User: The target is an Immunity protein 63 domain-containing protein from the Chryseobacterium group.

Target sequence: MSRNQKKFHEIKDFLIEKLGEKIKYSRDEDETEYLEIKNSNFWISNTFGELVVGYGFNHTHFSEEFNNLNDGIFQVFALLTNRIKTTNYIKGNKIFKTSVEIEYSISNSVIIGTSSIILYPFWKKTQIEINYAERILDLKEIEYKVNTVLETDFTEYSKIKTESNHLRIK

Starting minibinder: GIPVYIKKEKGVEIEKKVEESEDTVTLYVKIIIKDIEYNYVFLFIKSKDTINILDLGGYYVFIEQPQGKVYIIVRKA

Co-folded model of the target and the binder:
């Protein structure tokens, strides 16, 4: 079993244990596994033997091959323990662009992805819709388990990731 | 060449061709749903990760190029 698959299952088992009936788990004909949380846009899968971390249409492929598996584990728990802002861009009742942002604090947030739907009614006026989802889990209550899955300190990892993004943007 | 990863749904056929240059990837994709052919050409800049979504009635088709790899993912709408 690859480290990608080991981490997917560790996260799956933890979330099923913690959230119980709020978890929607399924498996495809090709044995691809999906885990969703009811009434949330959060999902993960092991498509292509990767850790795929998603929120609505947005998703990122994480793997040892991409040298980013730990970023994927971090993003799972960052999405679950923070407020999430979704910005939808709409023309003619159709979303043509959507963006997902993790709000670590009032002054510290990170856009994790933007997705575009091609072939939209470009002649219509753009409407912007902003939705907020409150955190699903409390980091203080689960931090020990999170650190175990991540194999390092989540809070230190988070500081490095958020500070690095801020400096690069600058 | 460039690896292409395809996640299919039952009832959807996909044919693809990839051309690579120094800074770009060009993906030619044919999607066949219920005998209807949809042909698209995508130009990716290798330094940028994007998710492009085709809404083809009963299916979403995600066309992605993260880190020099091409993903074509079909999901039932």
């Amino acid at each position: 079993m690859s480290r990608n698959q080991k981490k997917f299952h560790e996260i799956k088992d933890f979330l099923i244990e913690k959230l119980g009936e709020k978890i929607k788990y399924s498996r495809d004909e090709d044995e691809t596994e999906y885990l969703e949380i009811k009434n949330s846009n959060f999902w993960i899968s092991n498509t292509f033997g990767e850790l795929v971390v998603g929120y609505g249409f947005n998703h990122t492929h994480f793997s040892e091959e991409f040298n980013n598996l730990n970023d994927g584990i971090f993003q799972v728990f960052a999405l679950l323990t923070n407020r999430i802002k979704t910005t939808n861009y709409i023309k003619g009742n159709k979303i043509f662009k959507t963006s997902v942002e993790i709000e670590y604090s009032i002054s510290n947030s990170v856009i994790i992805g933007t997705s575009s739907i091609i072939l939209y009614p470009f002649w219509k006026k753009t409407q912007i819709e902003i939705n907020y989802a409150e955190r699903i889990l409390d980091l203080k209550e689960i931090e020990y388990k999170v650190n175990t899955v991540l194999e390092t300190d989540f809070t230190e990892y988070s500081k490095i990731k958020t500070e690095s993004n801020h400096l690069r943007i600058k | 060449g460039i690896p292409v990863y395809i996640k299919k749904e039952k009832g959807v056929e996909i044919e693809k061709k990839v051309e690579e240059s120094e800074d770009t990837v060009t993906l030619y994709v044919k999607i066949i749903i219920k005998d209807i052919e949809y042909n698209y050409v995508f130009l990716f800049i290798k330094s940028k990760d994007t998710i492009n979504i085709l809404d083809l009635g009963g299916y979403y088709v995600f066309i992605e190029q993260p880190q020099g790899k091409v993903y074509i993912i079909v999901r039932k709408a």

All structures and effects discussed here are computed, with none measured in an experiment.

What happens when the binder carries I51M and E64P?

Advisor: This mutant ranks worse than the starting design, which remains the working design. In the binder's sixth strand, Glu64 hydrogen-bonds to the target's His59 and His61, whereas proline only grazes them. Met51, in the fifth strand, keeps isoleucine's contacts with target His59 and Ser115 but loses Asn58. The missing histidine bonds are a plausible cause, though the two mutations are not separated.

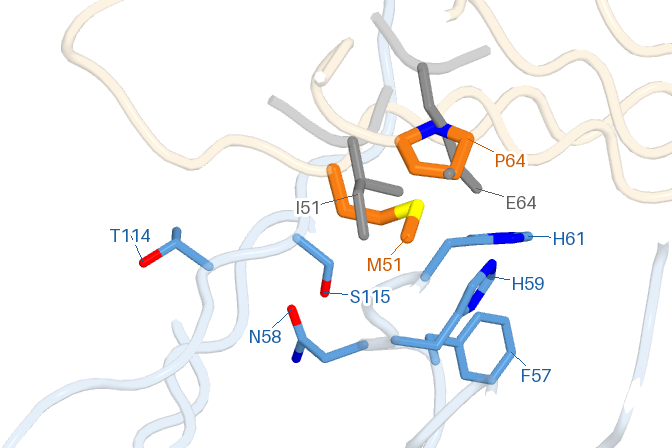
I51M and E64P near target Asn58, His59, His61 and Ser115, with old side chains in gray, new ones in orange and target residues in blue. Only one of the repeated predictions is pictured each time, with dashes for its possible hydrogen bonds; the discussion ignores those that don't recur across predictions.

User: What about F42I, I51N and E64Y together?

Advisor: Predicted binding is greatly reduced, and the mutant is dropped. It replaces Phe42, which rests against target Ile118, along with Ile51 and Glu64 beside target His59. No reliable bound arrangement emerges, so the new side chains cannot be judged individually.

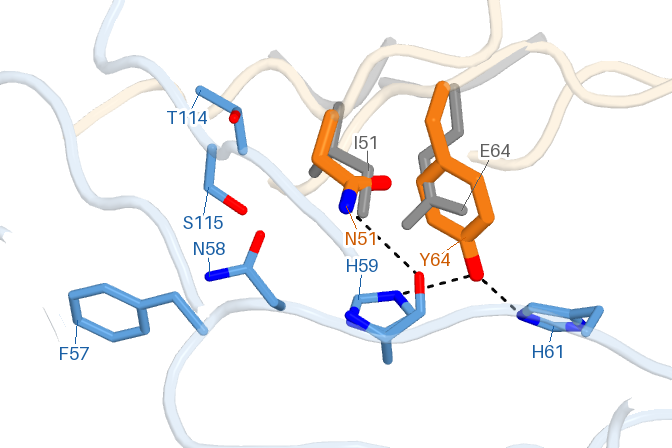
I51N and E64Y with target Asn58, His59, His61 and Ser115.

User: What does Y5R do?

Advisor: Predicted affinity increases, and this becomes the working design. Tyr5, in the binder's first strand, lies against target Phe48. Arginine keeps that contact and adds a salt bridge to target Glu50. It probably suits the spot because its long stem can cover the aromatic ring while its positive tip reaches the acid. Elsewhere, binder Pro66 gains contact with target His61 and Phe66, and binder Gln67 bonds to the backbone of that phenylalanine.

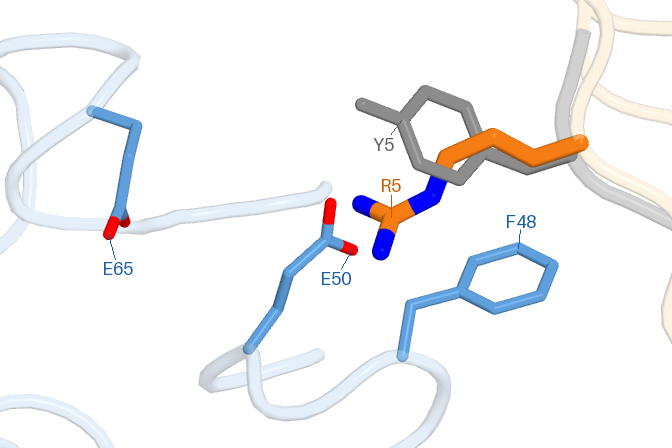
Y5R beside target Phe48, Glu50 and Glu65.

User: And D55K with E64L?

Advisor: The mutant ranks far worse and is set aside. Binder Asp55 only brushes target Ile117, and lysine finds no lasting partner. Leu64 cannot make glutamate's hydrogen bonds to target His59 and His61, and the recently gained contacts of binder Pro66 and Gln67 disappear too. This suggests the histidines need a polar partner, although the charge reversal at 55 may contribute.

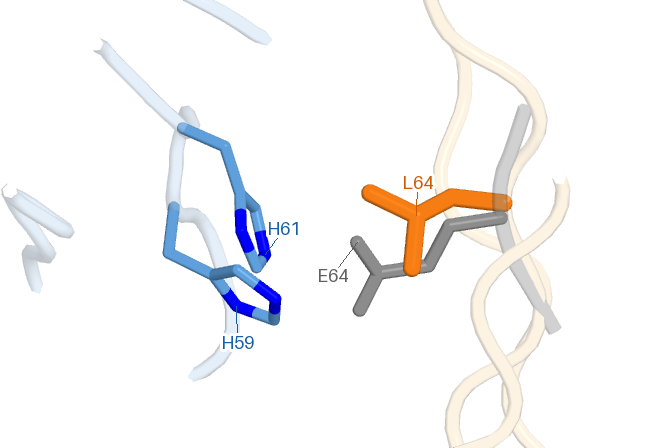
E64L next to target His59 and His61.

User: How does I53M with E64V fare?

Advisor: Predicted affinity decreases sharply, so the working design stays. In the binder's fifth strand, Met53 preserves isoleucine's contacts with target Phe57 and Ile117 and its backbone bonds to Ser116 and Ile118. Val64, however, scarcely reaches target His59 and His61, and binder Pro66 loses His61. The contacts point toward position 64, without clearing methionine of a share.

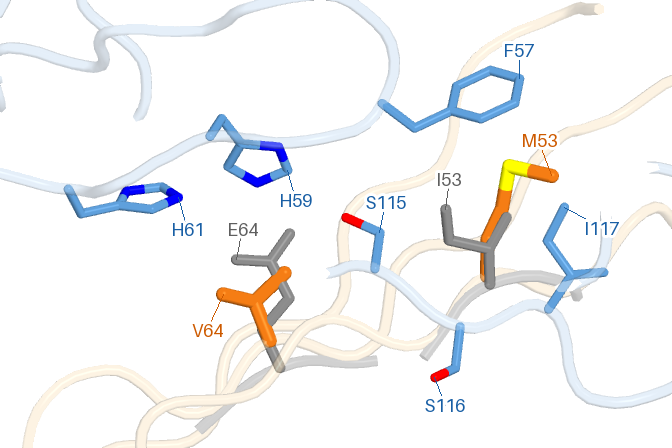
I53M and E64V with target Phe57, His59, His61 and Ile117.

User: What if I51Y is paired with I53T?

Advisor: That pair ranks much worse and is not kept. Both positions lie where the binder's fifth strand pairs with a target strand. Tyr51 loses isoleucine's hold on target His59 and Ser115, along with the backbone bond to Ser116. Thr53 keeps Ile117 and the bond to Ile118 but gives up Phe57 and Ser116. A bulky ring and a shortened side chain together appear to loosen the pairing.

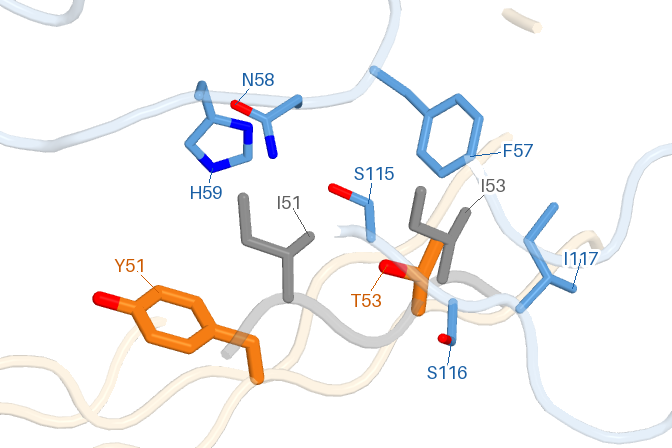
I51Y and I53T with target Phe57, His59, Ser115, Ser116 and Ile117.

User: What is the effect of K7Y, I53M and Y60F?

Advisor: Predicted binding is severely reduced, leaving the working design in place. Binder Lys7 forms salt bridges with target Asp28 and Asp30, which uncharged tyrosine cannot reproduce. The other two mutations are milder changes beside target Phe57. Lost charge pairing is a reasonable suspect, but the modelled complex is too uncertain to confirm it.

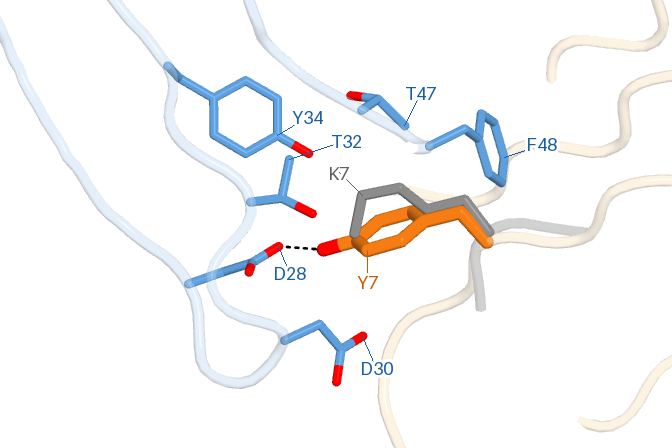
K7Y near target Asp28, Asp30, Thr32, Thr47 and Phe48.

User: And Y71P alone?

Advisor: It ranks far worse and is discarded. From the binder's seventh strand, Tyr71 touches target Phe48, Glu50, His61 and Phe66, and hydrogen-bonds to Glu50. Proline has neither the aromatic ring nor the hydroxyl, and it lacks the backbone NH used in strand pairing. With no trustworthy placement for the mutant, lost contacts and a disturbed fold both remain possible explanations.

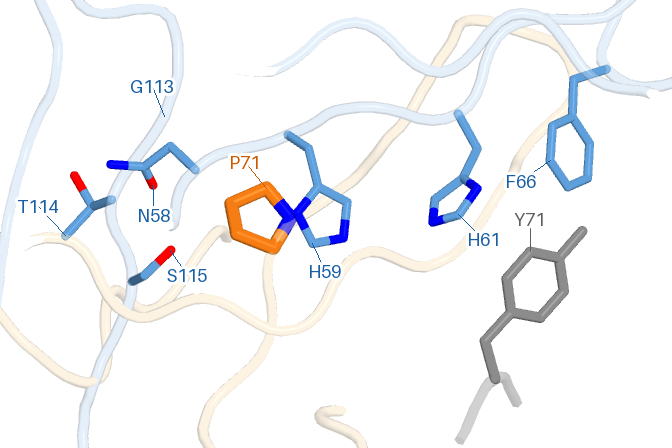
Y71P laid onto the earlier design's pose, with target Asn58, His59, His61 and Phe66.

User: What comes of K7T with Y60I?

Advisor: Predicted affinity decreases steeply, and neither mutation is carried forward. Thr7 still meets target Phe48, but lysine's salt bridges to Asp28 and Asp30 are gone, as are its contacts with Thr32 and Thr47. Binder Tyr60 leans on target Phe57, while isoleucine there makes no consistent contact. A charged anchor and an aromatic contact vanish together, so either could account for the decline.

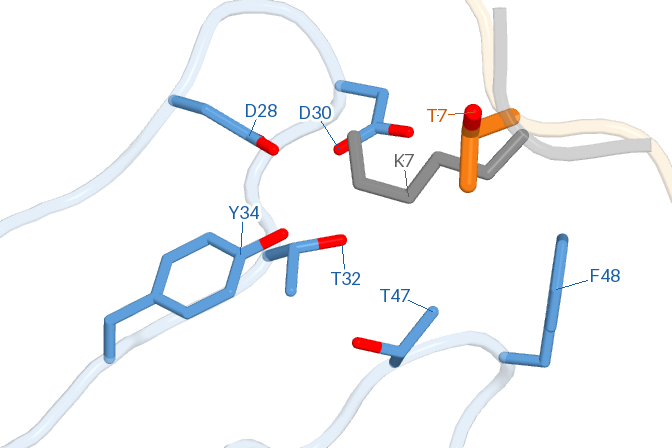
K7T near target Asp28, Asp30, Thr32, Thr47 and Phe48.

User: How about F42H, I51M and I53R?

Advisor: Predicted binding is essentially unchanged, and the working design is retained. His42 has only a faint contact with target Ile118, though binder Tyr40 now meets that residue in place of Leu119. Met51 holds target His59 alone, and binder Arg5 loses its salt bridge to Glu50. Arg53 keeps all of isoleucine's contacts, presumably by laying its hydrocarbon stem against target Phe57 and Ile117. Position 53 thus seems able to accept a charge on a long side chain, at least in this combination.

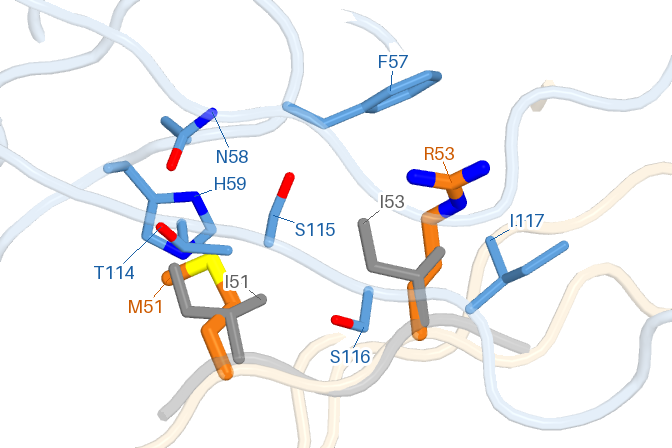
I53R and I51M with target Phe57, His59, Ser115 and Ile117.

User: What does I53T do by itself?

Advisor: The mutant ranks worse and is left behind. Thr53 retains the backbone bonds to target Ser116 and Ile118 and still touches Ile117, but it no longer reaches Phe57. Nearby, binder Ile51 loses Ser115 and its bond to Ser116. Since isoleucine, methionine and arginine all reach Phe57, threonine probably offers too little nonpolar length.

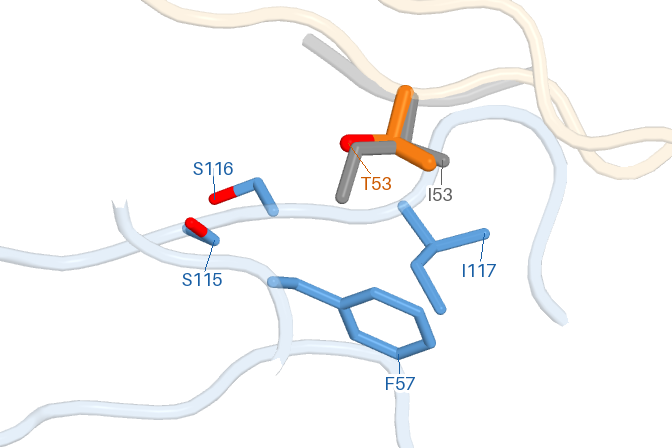
I53T beside target Phe57, Ser115, Ser116 and Ile117.

User: What about D55E together with P66Q?

Advisor: Predicted binding is improved, and both mutations enter the working design. Glu55, one carbon longer than aspartate, forms a salt bridge with target Lys94. In the binder's sixth strand, Gln66 gives up proline's contact with target Phe66 but stays against His61 and hydrogen-bonds to the backbone of His59. Binder Gln67 and Tyr71 also lose interactions with Phe66. The new polar bonds apparently outweigh these losses, though the gain cannot be assigned to one mutation.

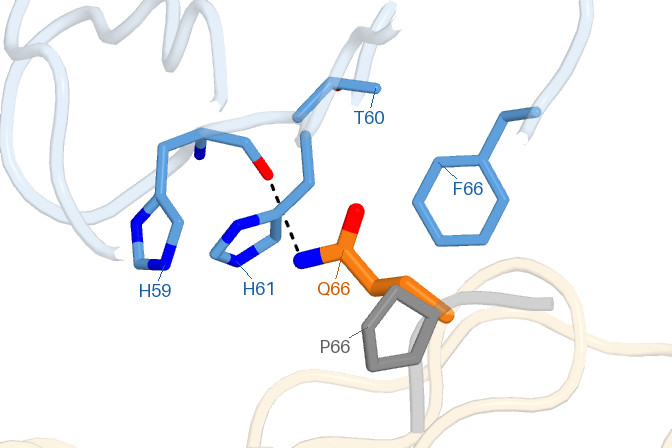
P66Q with target His59, Thr60, His61 and Phe66.

User: And if that glutamine is changed through Q66L?

Advisor: The mutant ranks far worse, so Gln66 stays. Leucine is similar in size and still sits against target His61, but its side chain cannot bond to the His59 backbone. Binder Ile51 also slips from target Ser115. This single change suggests that glutamine's amide supplies something that nonpolar contact cannot replace here.

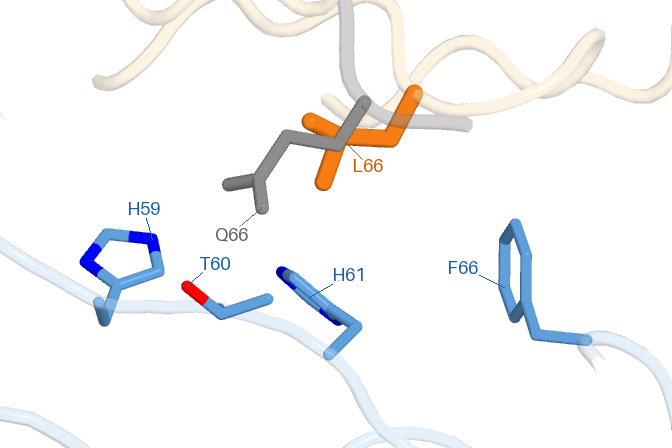
Q66L with target His59, Thr60, His61 and Phe66.

User: What does E9R bring?

Advisor: It ranks about the same and is not adopted. Glu9, in a binder loop, has no stable target partner. Arginine only skims target Asp28, Glu29 and Tyr34, while binder Lys10 gains a backbone hydrogen bond to Glu29. A positive charge looks suitable near these acids, but it forms no salt bridge in this mutant.

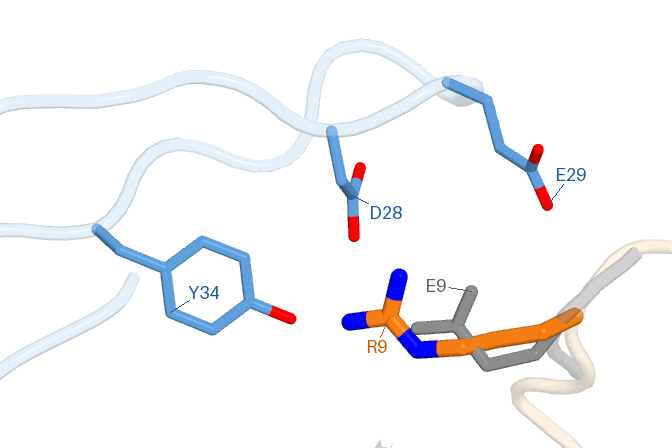
E9R near target Asp28, Glu29 and Tyr34.

User: What about E9R combined with Q67N and A77Q?

Advisor: Predicted affinity increases, and all three join the working design. Here Arg9 does form a salt bridge with target Asp28. In another binder loop, Asn67 keeps glutamine's bond to the target His61 backbone and its contact with Phe66, but drops a hydrogen bond to Asn68. Position 77 stays clear of the target as either alanine or glutamine. Because E9R alone makes no appreciable difference, the gain belongs to the combination, and the contacts do not show what its partners contribute.

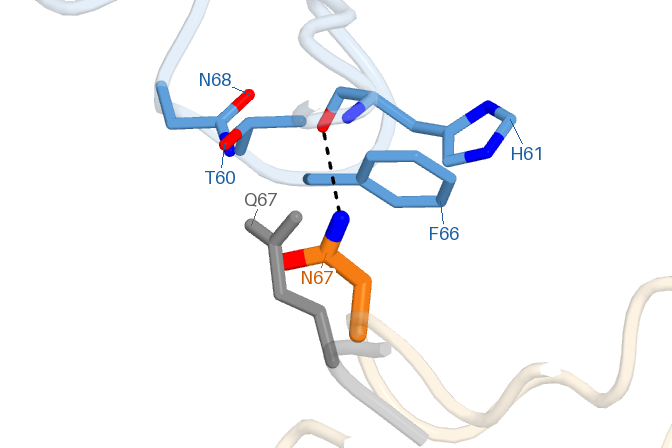
Q67N beside target Thr60, His61, Phe66 and Asn68.

User: How does I51E fare?

Advisor: It ranks worse, so the working design keeps Ile51. Glutamate preserves the backbone pairing with target Ser116 and hydrogen-bonds to Ser115 and the His59 backbone, but it loses isoleucine's snug fit against those two residues. The new bonds may not repay the cost of drawing a charged group out of water.

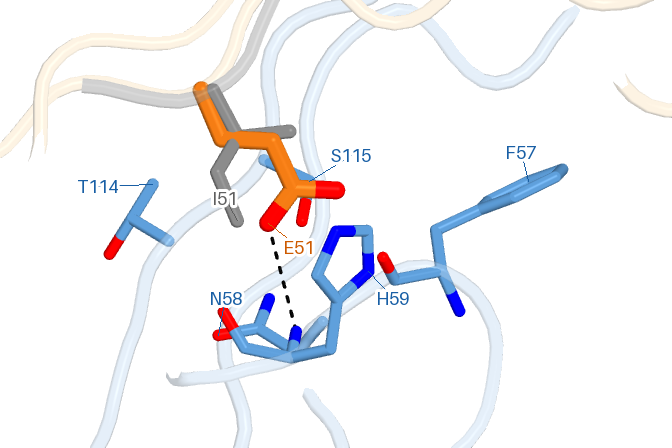
I51E with target Phe57, Asn58, His59, Thr114 and Ser115.

User: Which design is best overall?

Advisor: The one carrying Y5R, E9R, D55E, P66Q, Q67N and A77Q. It ranks far better than the start, and its interface is predicted with confidence.

Final sequence: GIPVRIKKRKGVEIEKKVEESEDTVTLYVKIIIKDIEYNYVFLFIKSKDTINILELGGYYVFIEQQNGKVYIIVRKQ

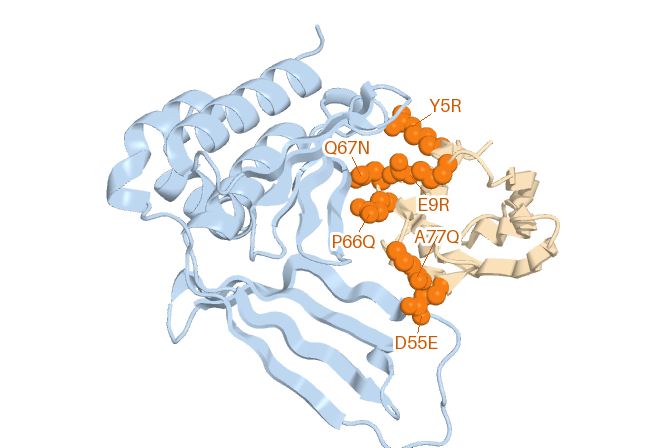
The whole final complex, with the target in pale blue, the binder in pale orange and the side chains that differ from the start as orange spheres.

User: What does this target want from a binder?

Advisor: The predictions favor a binder strand whose positions 51 and 53 pair with the target backbone at Ser116 and Ile118. Isoleucine suits both, with 53 needing enough nonpolar length to reach target Phe57. Binder Tyr60 and Phe62 also cover Phe57, while Tyr71 and Ile73 cover Phe48.

Around these contacts, the predictions favor matched charges: binder Arg5 facing target Glu50 and Glu65, Lys7 facing Asp28 and Asp30, Arg9 facing Asp28, and Glu55 facing Lys94. Target His59 and His61 are best served by hydrogen-bonding side chains, namely binder Glu64, Gln66 and Asn67.

Single mutations argue against glutamate at 51, threonine at 53, leucine at 66 and proline at 71. Replacing Lys7 or Glu64 also looks best avoided, since every such mutant ranks worse, although each carries other mutations too.